Side-chain swaps in an antibody Fv against a probable acetyltransferase

The target was a probable acetyltransferase from Bacillota, or possibly one domain of it: MIKQLVDPTDIRWPQVFDIWLSANIDAHKFIDASYWKEAFPFVKEMLPQAIVYVYEENQEILGFVGLEENNIAGIFVKNNAQGKGIGKQMLKKIKGKYDKLSLSVYVENRRALNFYIKEGFEVVSELIDETGHLEKTMDWKKDSF

The starting Fv, numbered sequentially along each chain, was: VH: QVQLVQSGGGLVKPGGSLRLSCAASGFTIDSDYMSWIRQAPGKGLEWVSDISYDGGSTEYADFVKGRLTISRDNVKNSMYLHMNSLRVEDTAVYYCARYDGLRSVWGQGTLVTVSA VL: EIVMTQSPGTLSLSPGETATLSCRASQMPYLKMVAWYQQRRGQAPRLLIYGASIRDTDTPDRFRGSGSGTDFILTISRLEPEDFAVYYCQYISPKLMTFGQGTKLEIK

In silico complex, binder last:
Amino acid sequence: MIKQLVDPTDIRWPQVFDIWLSANIDAHKFIDASYWKEAFPFVKEMLPQAIVYVYEENQEILGFVGLEENNIAGIFVKNNAQGKGIGKQMLKKIKGKYDKLSLSVYVENRRALNFYIKEGFEVVSELIDETGHLEKTMDWKKDSF
Amino acid sequence: QVQLVQSGGGLVKPGGSLRLSCAASGFTIDSDYMSWIRQAPGKGLEWVSDISYDGGSTEYADFVKGRLTISRDNVKNSMYLHMNSLRVEDTAVYYCARYDGLRSVWGQGTLVTVSA
Amino acid sequence: EIVMTQSPGTLSLSPGETATLSCRASQMPYLKMVAWYQQRRGQAPRLLIYGASIRDTDTPDRFRGSGSGTDFILTISRLEPEDFAVYYCQYISPKLMTFGQGTKLEIK
């Protein structure tokens, strides 16, 4: 079941924060884990201000997508729930709500980059961010069907 | 009352050294990200350095690498900027700041003058 | 390197008018981690806005932050004499906390 988490005092936010931290560390082993741990207090303050949809089963959050307007800040799936199509289901929900989407993804995160290419995102530019690693900026448009 | 009290500035000759101090009052810094920012006379704000809450990670602006060292002492509730090989262009007001999440609190600034 | 570019460099207005100050980031800030500061002559910078749009506790409601993508705006309605100061935006991350070059808001 996919639903928006709106209330910043919702008791489920700690599950979202834990997924954010663990998923970023696991997906980005080319970046020292300290980067994500040092970002964590900032993210805990700002993520409830973003648009967040959670994938929930039996009162457990298994994944979420965070957006700033039409920009996907990230799609995250709990490690023990990966390989079940949860990311695709969340992205399908988001594609139903937006005429266009954008995101950035590290080139060295090959799994995520390949996922977005398969989901119809196209590379529009690239840059090296503050971590020193190359990111690709990607766009998706609904009317391209 | 939450504040950062700065000390250690002054006049120094080129090539000299200073240690700036930033002491917290009304809160403990042991969970806070701490920064140094400078402002040359008539110029804008320039980030200098920051240090993670446990001191395990430090970052420096390129223009000061190798000459400045940031440190913290959570027992003394203080942060320091050790400045070596000072140049005339290092003349500025130096501010310390702490970040509680994204909310920053600033000290009042300490003038460092590097003059022959 | 991440650069914050402010415009205009100087903005000349009269009390009672509305000021619009722009800040462009060279890269999209993660989760809108952008702050705005006011610095009056001879004073330390003062936090006004964090998270692009969230006012700090003592910030009057005539100060409003907004923005998306790489473009961020500080709007100051009903300008008061004390609002004529220099304004800085700041990009915030674990690796770096960089400032824009400032916009001077001066009385016409």
């Amino acid at each position: 079941m996919i639903k928006q988490l709106v209330d910043p005092t919702d008791i489920r936010w700690p599950q979202v924060f834990d997924i954010w931290l663990s998923a970023n560390i696991d997906a980005h082993k080319f970046i020292d884990a300290s980067y994500w741990k040092e970002a964590f207090p900032f993210v805990k303050e700002m993520l409830p201000q973003a648009i967040v949809y959670v994938y929930e089963e039996n009162q457990e959050i298994l994944g979420f997508v965070g957006l700033e307007e039409n920009n996907i800040a990230g799609i995250f799936v709990k490690n023990n729930a990966q390989g079940k199509g949860i990311g695709k289901q969340m992205l399908k929900k988001i594609k139903g709500k937006y005429d266009k989407l954008s995101l950035s993804v590290y080139v060295e995160n090959r799994r995520a980059l390949n996922f977005y290419i398969k989901e119809g995102f196209e590379v529009v530019s690239e840059l090296i961010d503050e971590t020193g690693h190359l990111e690709k900026t990607m766009d998706w448009k609904k009317d391209s069907f | 009352q939450v504040q950062l009290v700065q000390s250690g500035g002054g006049l120094v000759k080129p090539g000299g050294s200073l240690r700036l101090s930033c002491a917290a009052s009304g809160f403990t810094i042991d969970s806070d990200y701490m920064s140094w920012i400078r402002q040359a006379p008539g110029k804008g704000l320039e980030w200098v350095s920051d240090i993670s809450y446990d001191g395990g990670s430090t970052e420096y602006a390129d223009f000061v690498k190798g000459r400045l060292t940031i440190s913290r002492d959570n027992v003394k509730n203080s942060m320091y900027l050790h400045m070596n090989s000072l140049r005339v262009e290092d003349t500025a007001v130096y501010y310390c700041a702490r970040y509680d999440g994204l909310r920053s609190v600033w000290g009042q600034g300490t003038l460092v003058t590097v003059s022959a | 390197e991440i650069v914050m570019t402010q415009s205009p460099g100087t903005l000349s207005l009269s009390p009672g008018e509305t000021a619009t100050l722009s800040c462009r980031a060279s890269q999209m800030p993660y989760l809108k981690m952008v702050a705005w500061y006011q610095q009056r002559r001879g004073q330390a910078p003062r936090l006004l806005i964090y998270g692009a749009s969230i006012r700090d506790t003592d910030t009057p409601d005539r100060f409003r932050g907004s923005g998306s993508g790489t473009d961020f705006i500080l709007t100051i309605s009903r300008l008061e004499p004390e609002d004529f100061a220099v304004y800085y935006c700041q990009y915030i991350s674990p690796k770096l906390m960089t400032f824009g070059q400032g916009t001077k808001l001066e009385i016409k």

All structures and effects on binding here were computed, not measured.

The first variant, light M33A, was expected to reduce affinity sharply. In CDR-L1, the methionine had rested against F42, V43 and M46, a hydrophobic patch on a target helix. Alanine kept no lasting contact, and heavy S52 also left target E38. The patch apparently needed a side chain long enough to cover it.

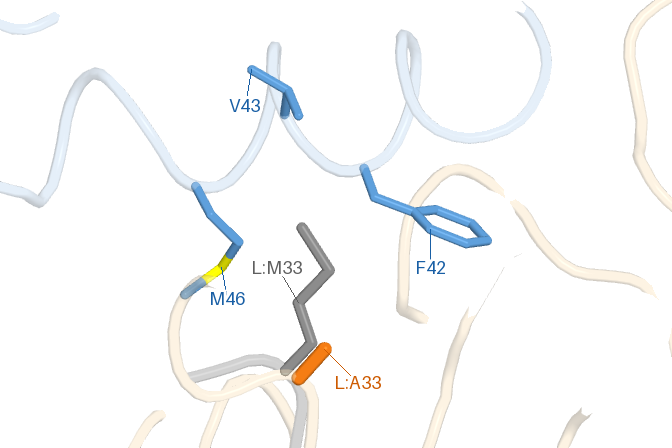
Light M33A beside target F42, V43 and M46, with the old side chain gray, the new one orange and target residues blue. Each close-up shows one of several predicted models, with close polar atoms joined by dashes; the text counts only contacts that most of the models share.

Light Q27W/S93K was expected to hurt badly. Q27 in CDR-L1 had hydrogen-bonded to the backbone of target I128, and S93 in CDR-L3 to target E130. The variant could not be placed reliably on the target, so its contacts were unknown. Larger side chains may have disrupted these polar sites, but neither swap could be blamed alone.

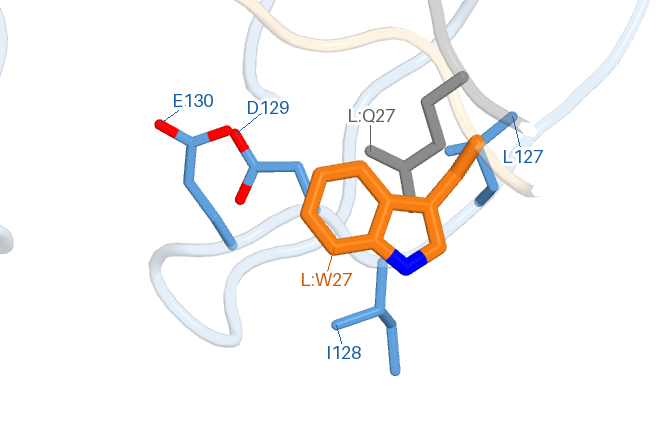
Light Q27W near target L127, I128, D129 and E130.

For heavy Y33N with light L96R, a large drop in affinity was expected. The CDR-H1 tyrosine had only brushed target E38, and asparagine lost that touch. In CDR-L3, arginine grazed target E130 as leucine had, forming no salt bridge despite the opposite charges. Heavy S52 lost its target contact, and light Q27 and Y91 their hydrogen bonds.

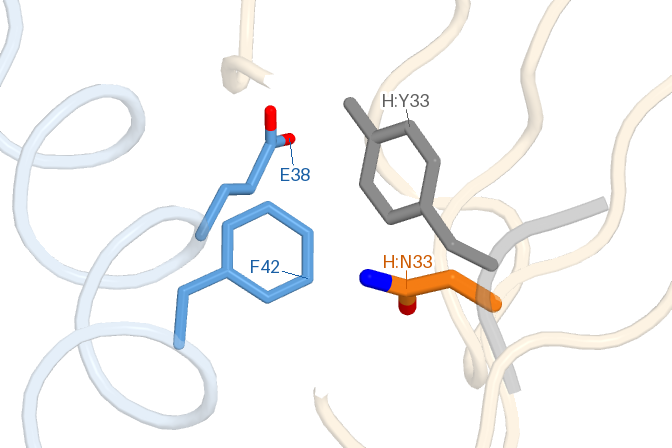
Heavy Y33N near target E38 and F42.

Light Y30D was expected to reduce affinity. This CDR-L1 tyrosine had both leaned on target W20 and hydrogen-bonded to it, whereas aspartate merely skimmed target E68. Light L31 gained a backbone hydrogen bond to E68 as light K32 slipped off it. Trading an aromatic partner for a negative charge near a glutamate probably explained the cost.

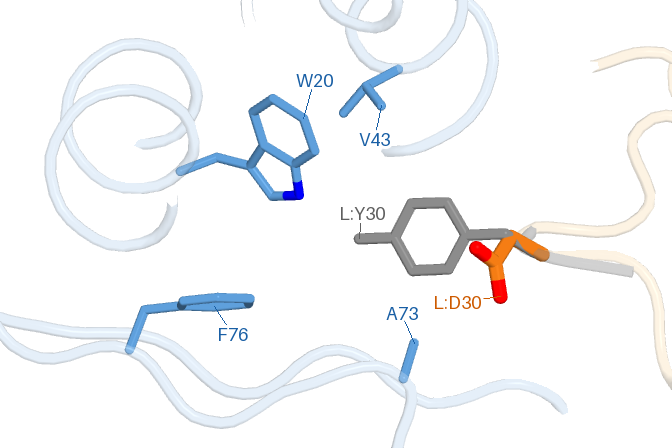
Light Y30D among target W20, V43, A73 and F76.

Light Q27M/P94L was expected to hurt considerably. Methionine exchanged the hydrogen bond to target I128 for nonpolar contact with L127. In CDR-L3, leucine kept the proline's contacts with target Y35, E38 and A39, reached F42 and made a backbone hydrogen bond to E130, while light Y91 lost its bond there. Perhaps the lost hydrogen bonds or the proline's rigidity mattered more than the added surface.

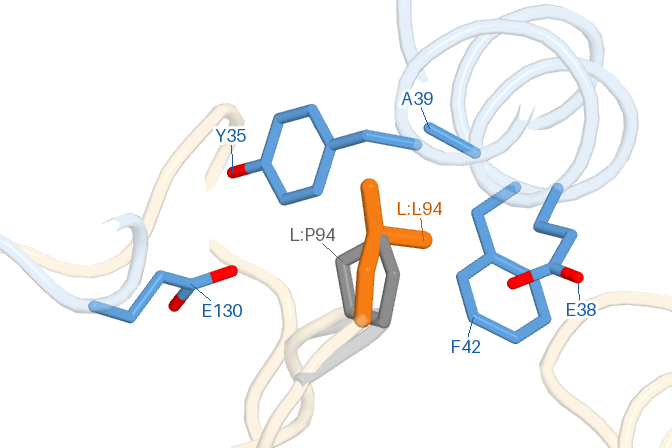
Light P94L with target Y35, E38, A39, F42 and E130.

Light L96I was expected to enhance affinity. Where leucine had hardly reached target E130, isoleucine settled against it, and light Y30 gained contact with target V43. The two residues differ only in branching, so shape was the likely reason, with isoleucine perhaps fitting the glutamate's carbon stem better. This variant became the template, the design on which further swaps were made.

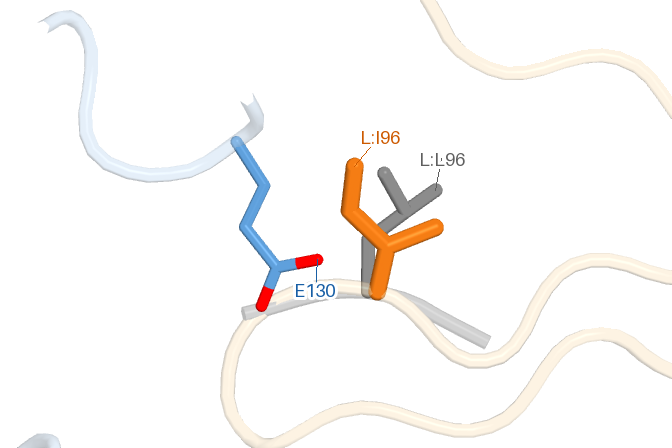
Light L96I beside target E130.

Heavy Y33H/Y53R was expected to help. Histidine lay against target E38 and hydrogen-bonded to it, where tyrosine had only brushed it. In CDR-H2, arginine turned an idle position into a salt bridge and a backbone hydrogen bond with E38, while resting on E38 and P41. A donor and a positive charge plausibly suited this acid. At target E130, a bond from the light K95 backbone replaced that from light Y91. Both swaps joined the template.

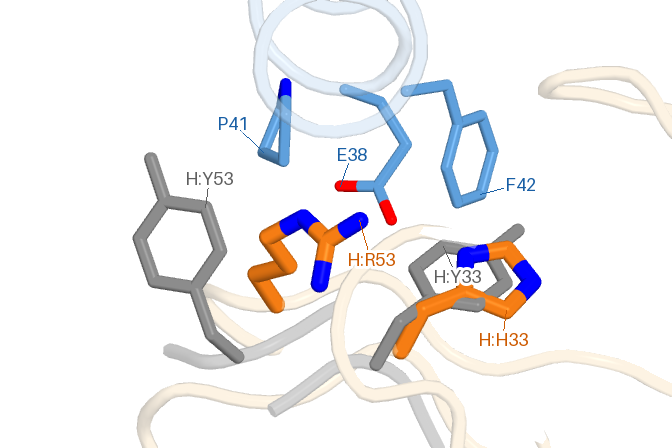
Heavy Y53R and Y33H with target E38, P41 and F42.

With light P29Y/K32R, both in CDR-L1, affinity was expected to fall steeply. Proline had just grazed target E68, while tyrosine reached L127, D129 and E130. Arginine replaced the lysine's backbone bond to E68 with a salt bridge and also touched M46. But the Fv shifted, costing heavy R53 its salt bridge and heavy L102 its backbone bond to target E45. The local gains seemed to come at the heavy chain's expense.

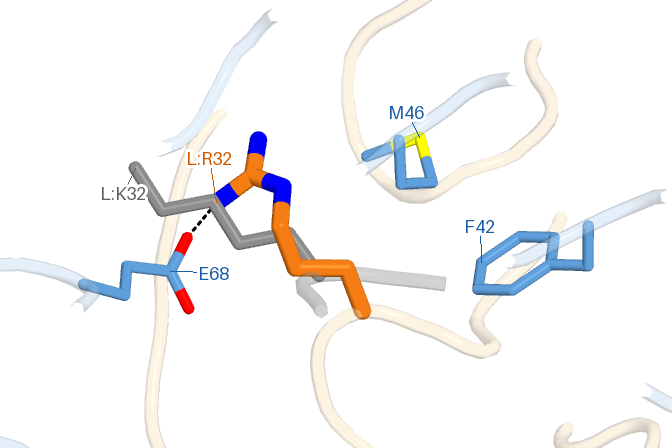
Light K32R near target F42, M46 and E68.

Heavy R103K, in CDR-H3, was expected to reduce affinity greatly. Arginine had made only glancing contact with target E45, and lysine held none. Elsewhere, heavy R53 lost its salt bridge and backbone bond to target E38 and its contact with P41. The arginine's own contact could not explain so large an effect; it may have supported the arrangement of the loops.

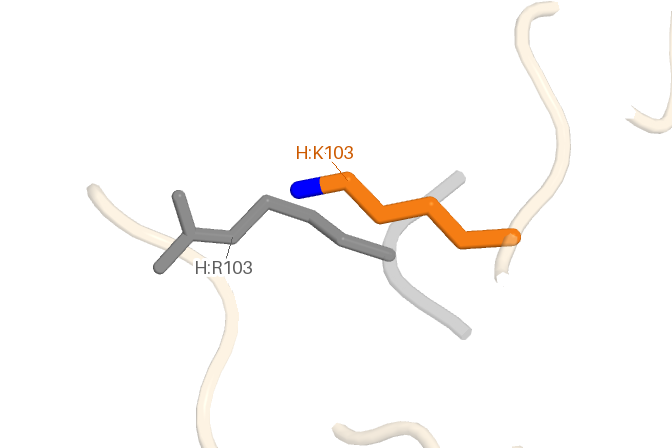
Heavy R103K, with no target residue close enough to be drawn.

Heavy L102T with light M33W was expected to hurt. In CDR-H3, threonine kept target F42 and the backbone bond to E45 and added a side-chain bond to E45, but gave up M46. Tryptophan covered F42, V43 and M46, where the template's methionine touched F42 and V43. The Fv moved, and light Y30 switched its hydrogen bond from target W20 to N24, while the heavy chain's hold on E38 loosened. The bulky ring may have forced the move, though it was not tested alone.

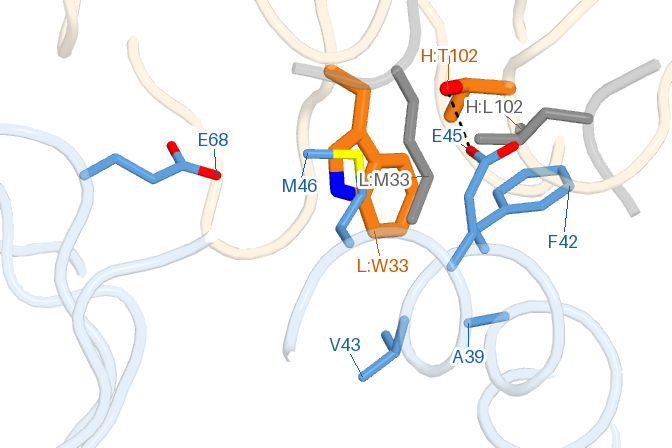
Light M33W and heavy L102T with target A39, F42, V43, E45, M46 and E68.

A large loss of affinity was expected from heavy S57G with light G51A. In CDR-H2, glycine gave up the serine's faint touch on target S34. In CDR-L2, alanine pressed on target M46, which glycine had only skirted. Light L31 lost target L47, and heavy R53 lost part of its hold on E38. The methyl group may have crowded the helix, or the new glycine may have loosened CDR-H2.

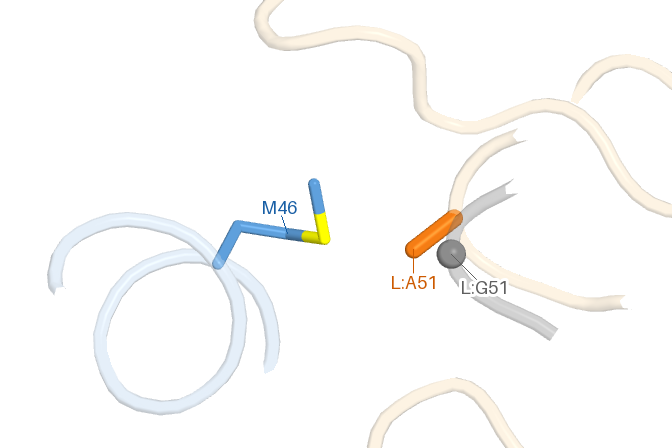
Light G51A beside target M46.

Heavy R53Y with light I96G was expected to hurt severely. The restored tyrosine kept none of the arginine's contacts with target E38 and P41, and glycine left target E130. Heavy H33 also let go of E38, and light Y50 of E45. A new hydrogen bond from heavy S57 to E38 apparently could not make up for these losses.

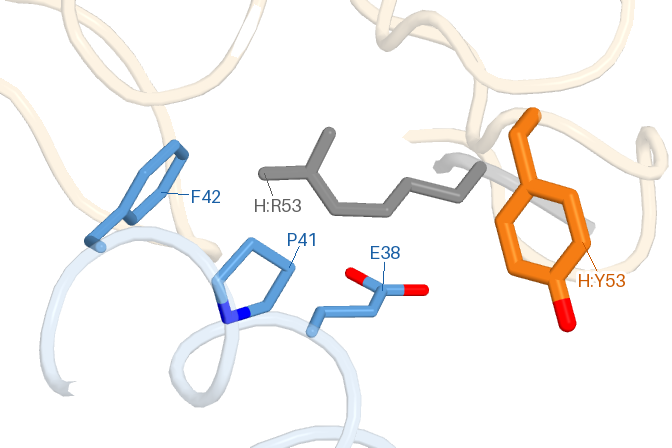
Heavy R53Y near target E38, P41 and F42.

Heavy D30S was expected to leave affinity about the same. Neither side chain at this CDR-H1 position engaged the target, and only the light K95 backbone bond to target E130 disappeared. The charge seemed to matter little away from the interface, and the template kept its aspartate.

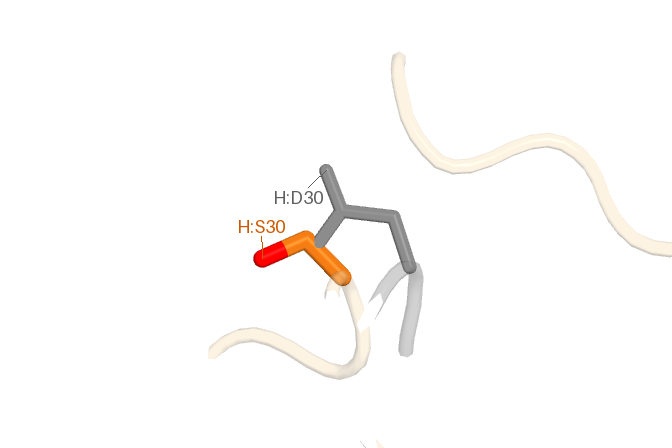
Heavy D30S, with no target residue near enough to show.

Heavy H33S was expected to reduce affinity markedly. Serine lost both the histidine's hydrogen bond and its close fit to target E38, probably because it was too short. Heavy R53 lost its salt bridge too, suggesting that the histidine helped hold it in place. Light Y91 regained target E130, evidently without compensating.

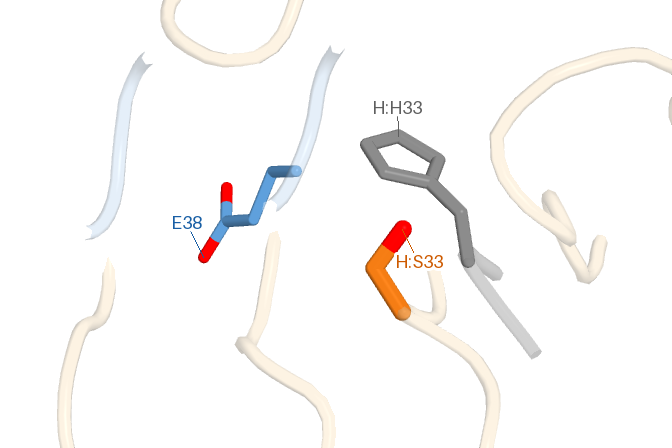
Heavy H33S beside target E38.

Heavy R53K was also expected to hurt. Lysine preserved the charge but none of the arginine's contacts with target E38 and P41, and heavy H33 came off E38 as well. Arginine's broad guanidinium group probably offered a geometry that lysine could not. Together with the previous variant, this suggested that heavy H33 and R53 worked as a pair.

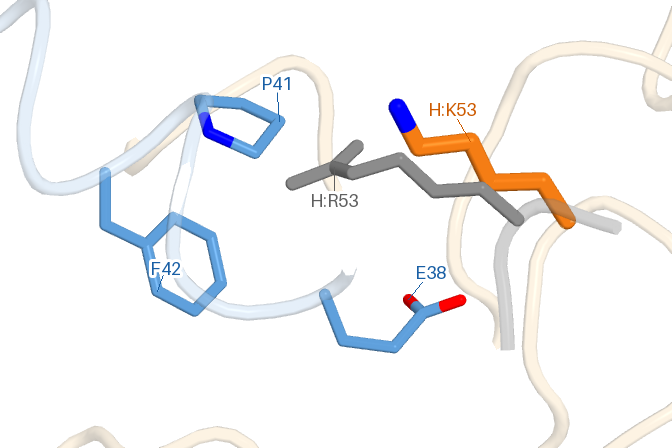
Heavy R53K near target E38, P41 and F42.

Heavy D100E with light I92V was expected to enhance affinity. In CDR-H3, glutamate only grazed target E45, as aspartate had, and in CDR-L3, valine gave up the isoleucine's contact with target F42. The gains lay elsewhere: light M33 reached M46, light Y50 hydrogen-bonded to E45, and light Y91 bonded to E130 as the light K95 backbone let go. The Fv may have seated better, but neither swap's own contacts explained the result. Both entered the template.

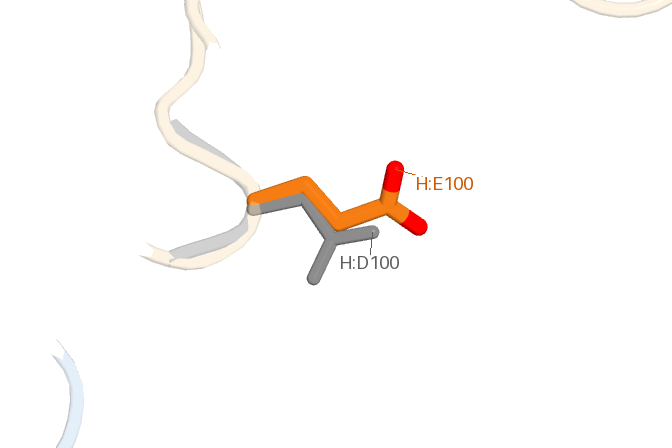
Heavy D100E, with no target residue within drawing distance.

Heavy S52F with light G51F was expected to hurt a great deal. In CDR-H2, phenylalanine lay against target E38 as serine had. On the light chain, the new ring spread over target F42, E45 and M46, which glycine had at most skirted, while heavy L102 lost M46 and its backbone bond to E45. Light Q27 also lost its bond to I128. The light-chain ring may have competed with the leucine for space.

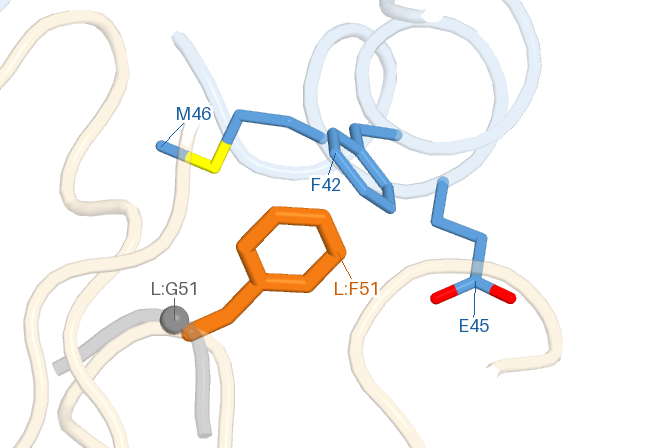
Light G51F against target F42, E45 and M46.

The best design carried heavy Y33H/Y53R/D100E and light I92V/L96I. Its interface was modelled with confidence, and its affinity was expected to be far higher than at the start: VH: QVQLVQSGGGLVKPGGSLRLSCAASGFTIDSDHMSWIRQAPGKGLEWVSDISRDGGSTEYADFVKGRLTISRDNVKNSMYLHMNSLRVEDTAVYYCARYEGLRSVWGQGTLVTVSA VL: EIVMTQSPGTLSLSPGETATLSCRASQMPYLKMVAWYQQRRGQAPRLLIYGASIRDTDTPDRFRGSGSGTDFILTISRLEPEDFAVYYCQYVSPKIMTFGQGTKLEIK

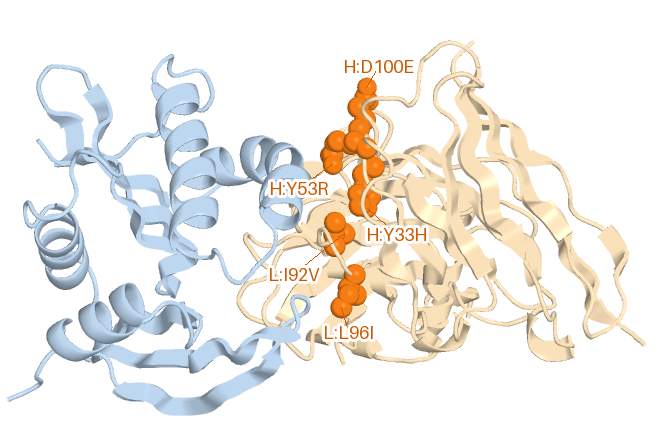
The final complex, with the target pale blue, the binder pale orange and the side chains that differ from the start as orange spheres.

For this target, the predictions favored covering the hydrophobic patch of F42, V43, M46 and L47 with medium-sized nonpolar side chains, supplied by light L31, light M33 and heavy L102. Alanine at light 33 was expected to hurt, as was the variant with tryptophan. Beside the patch, they favored aromatic light Y30 against target W20 and glycine at light 51, although both replacements of that glycine came with other swaps.

At the acidic rim, the predictions favored fit over charge alone. Target E38 was best served by histidine at heavy 33 together with arginine at heavy 53. Target E130 suited isoleucine at light 96, alongside hydrogen bonds from light Y91 and S93. Light Y50 and the heavy L102 backbone bonded to target E45, and light Q27 to the backbone of I128. The models also preferred heavy E100 and light V92 as a combination.

The predictions argued against shrinking the side chains on the patch or at E38, putting an acid at light 30, and substituting lysine for arginine at heavy 53 or 103. They also argued against adding bulk just to gain contact, since the bulkier variants repeatedly gave up interactions elsewhere.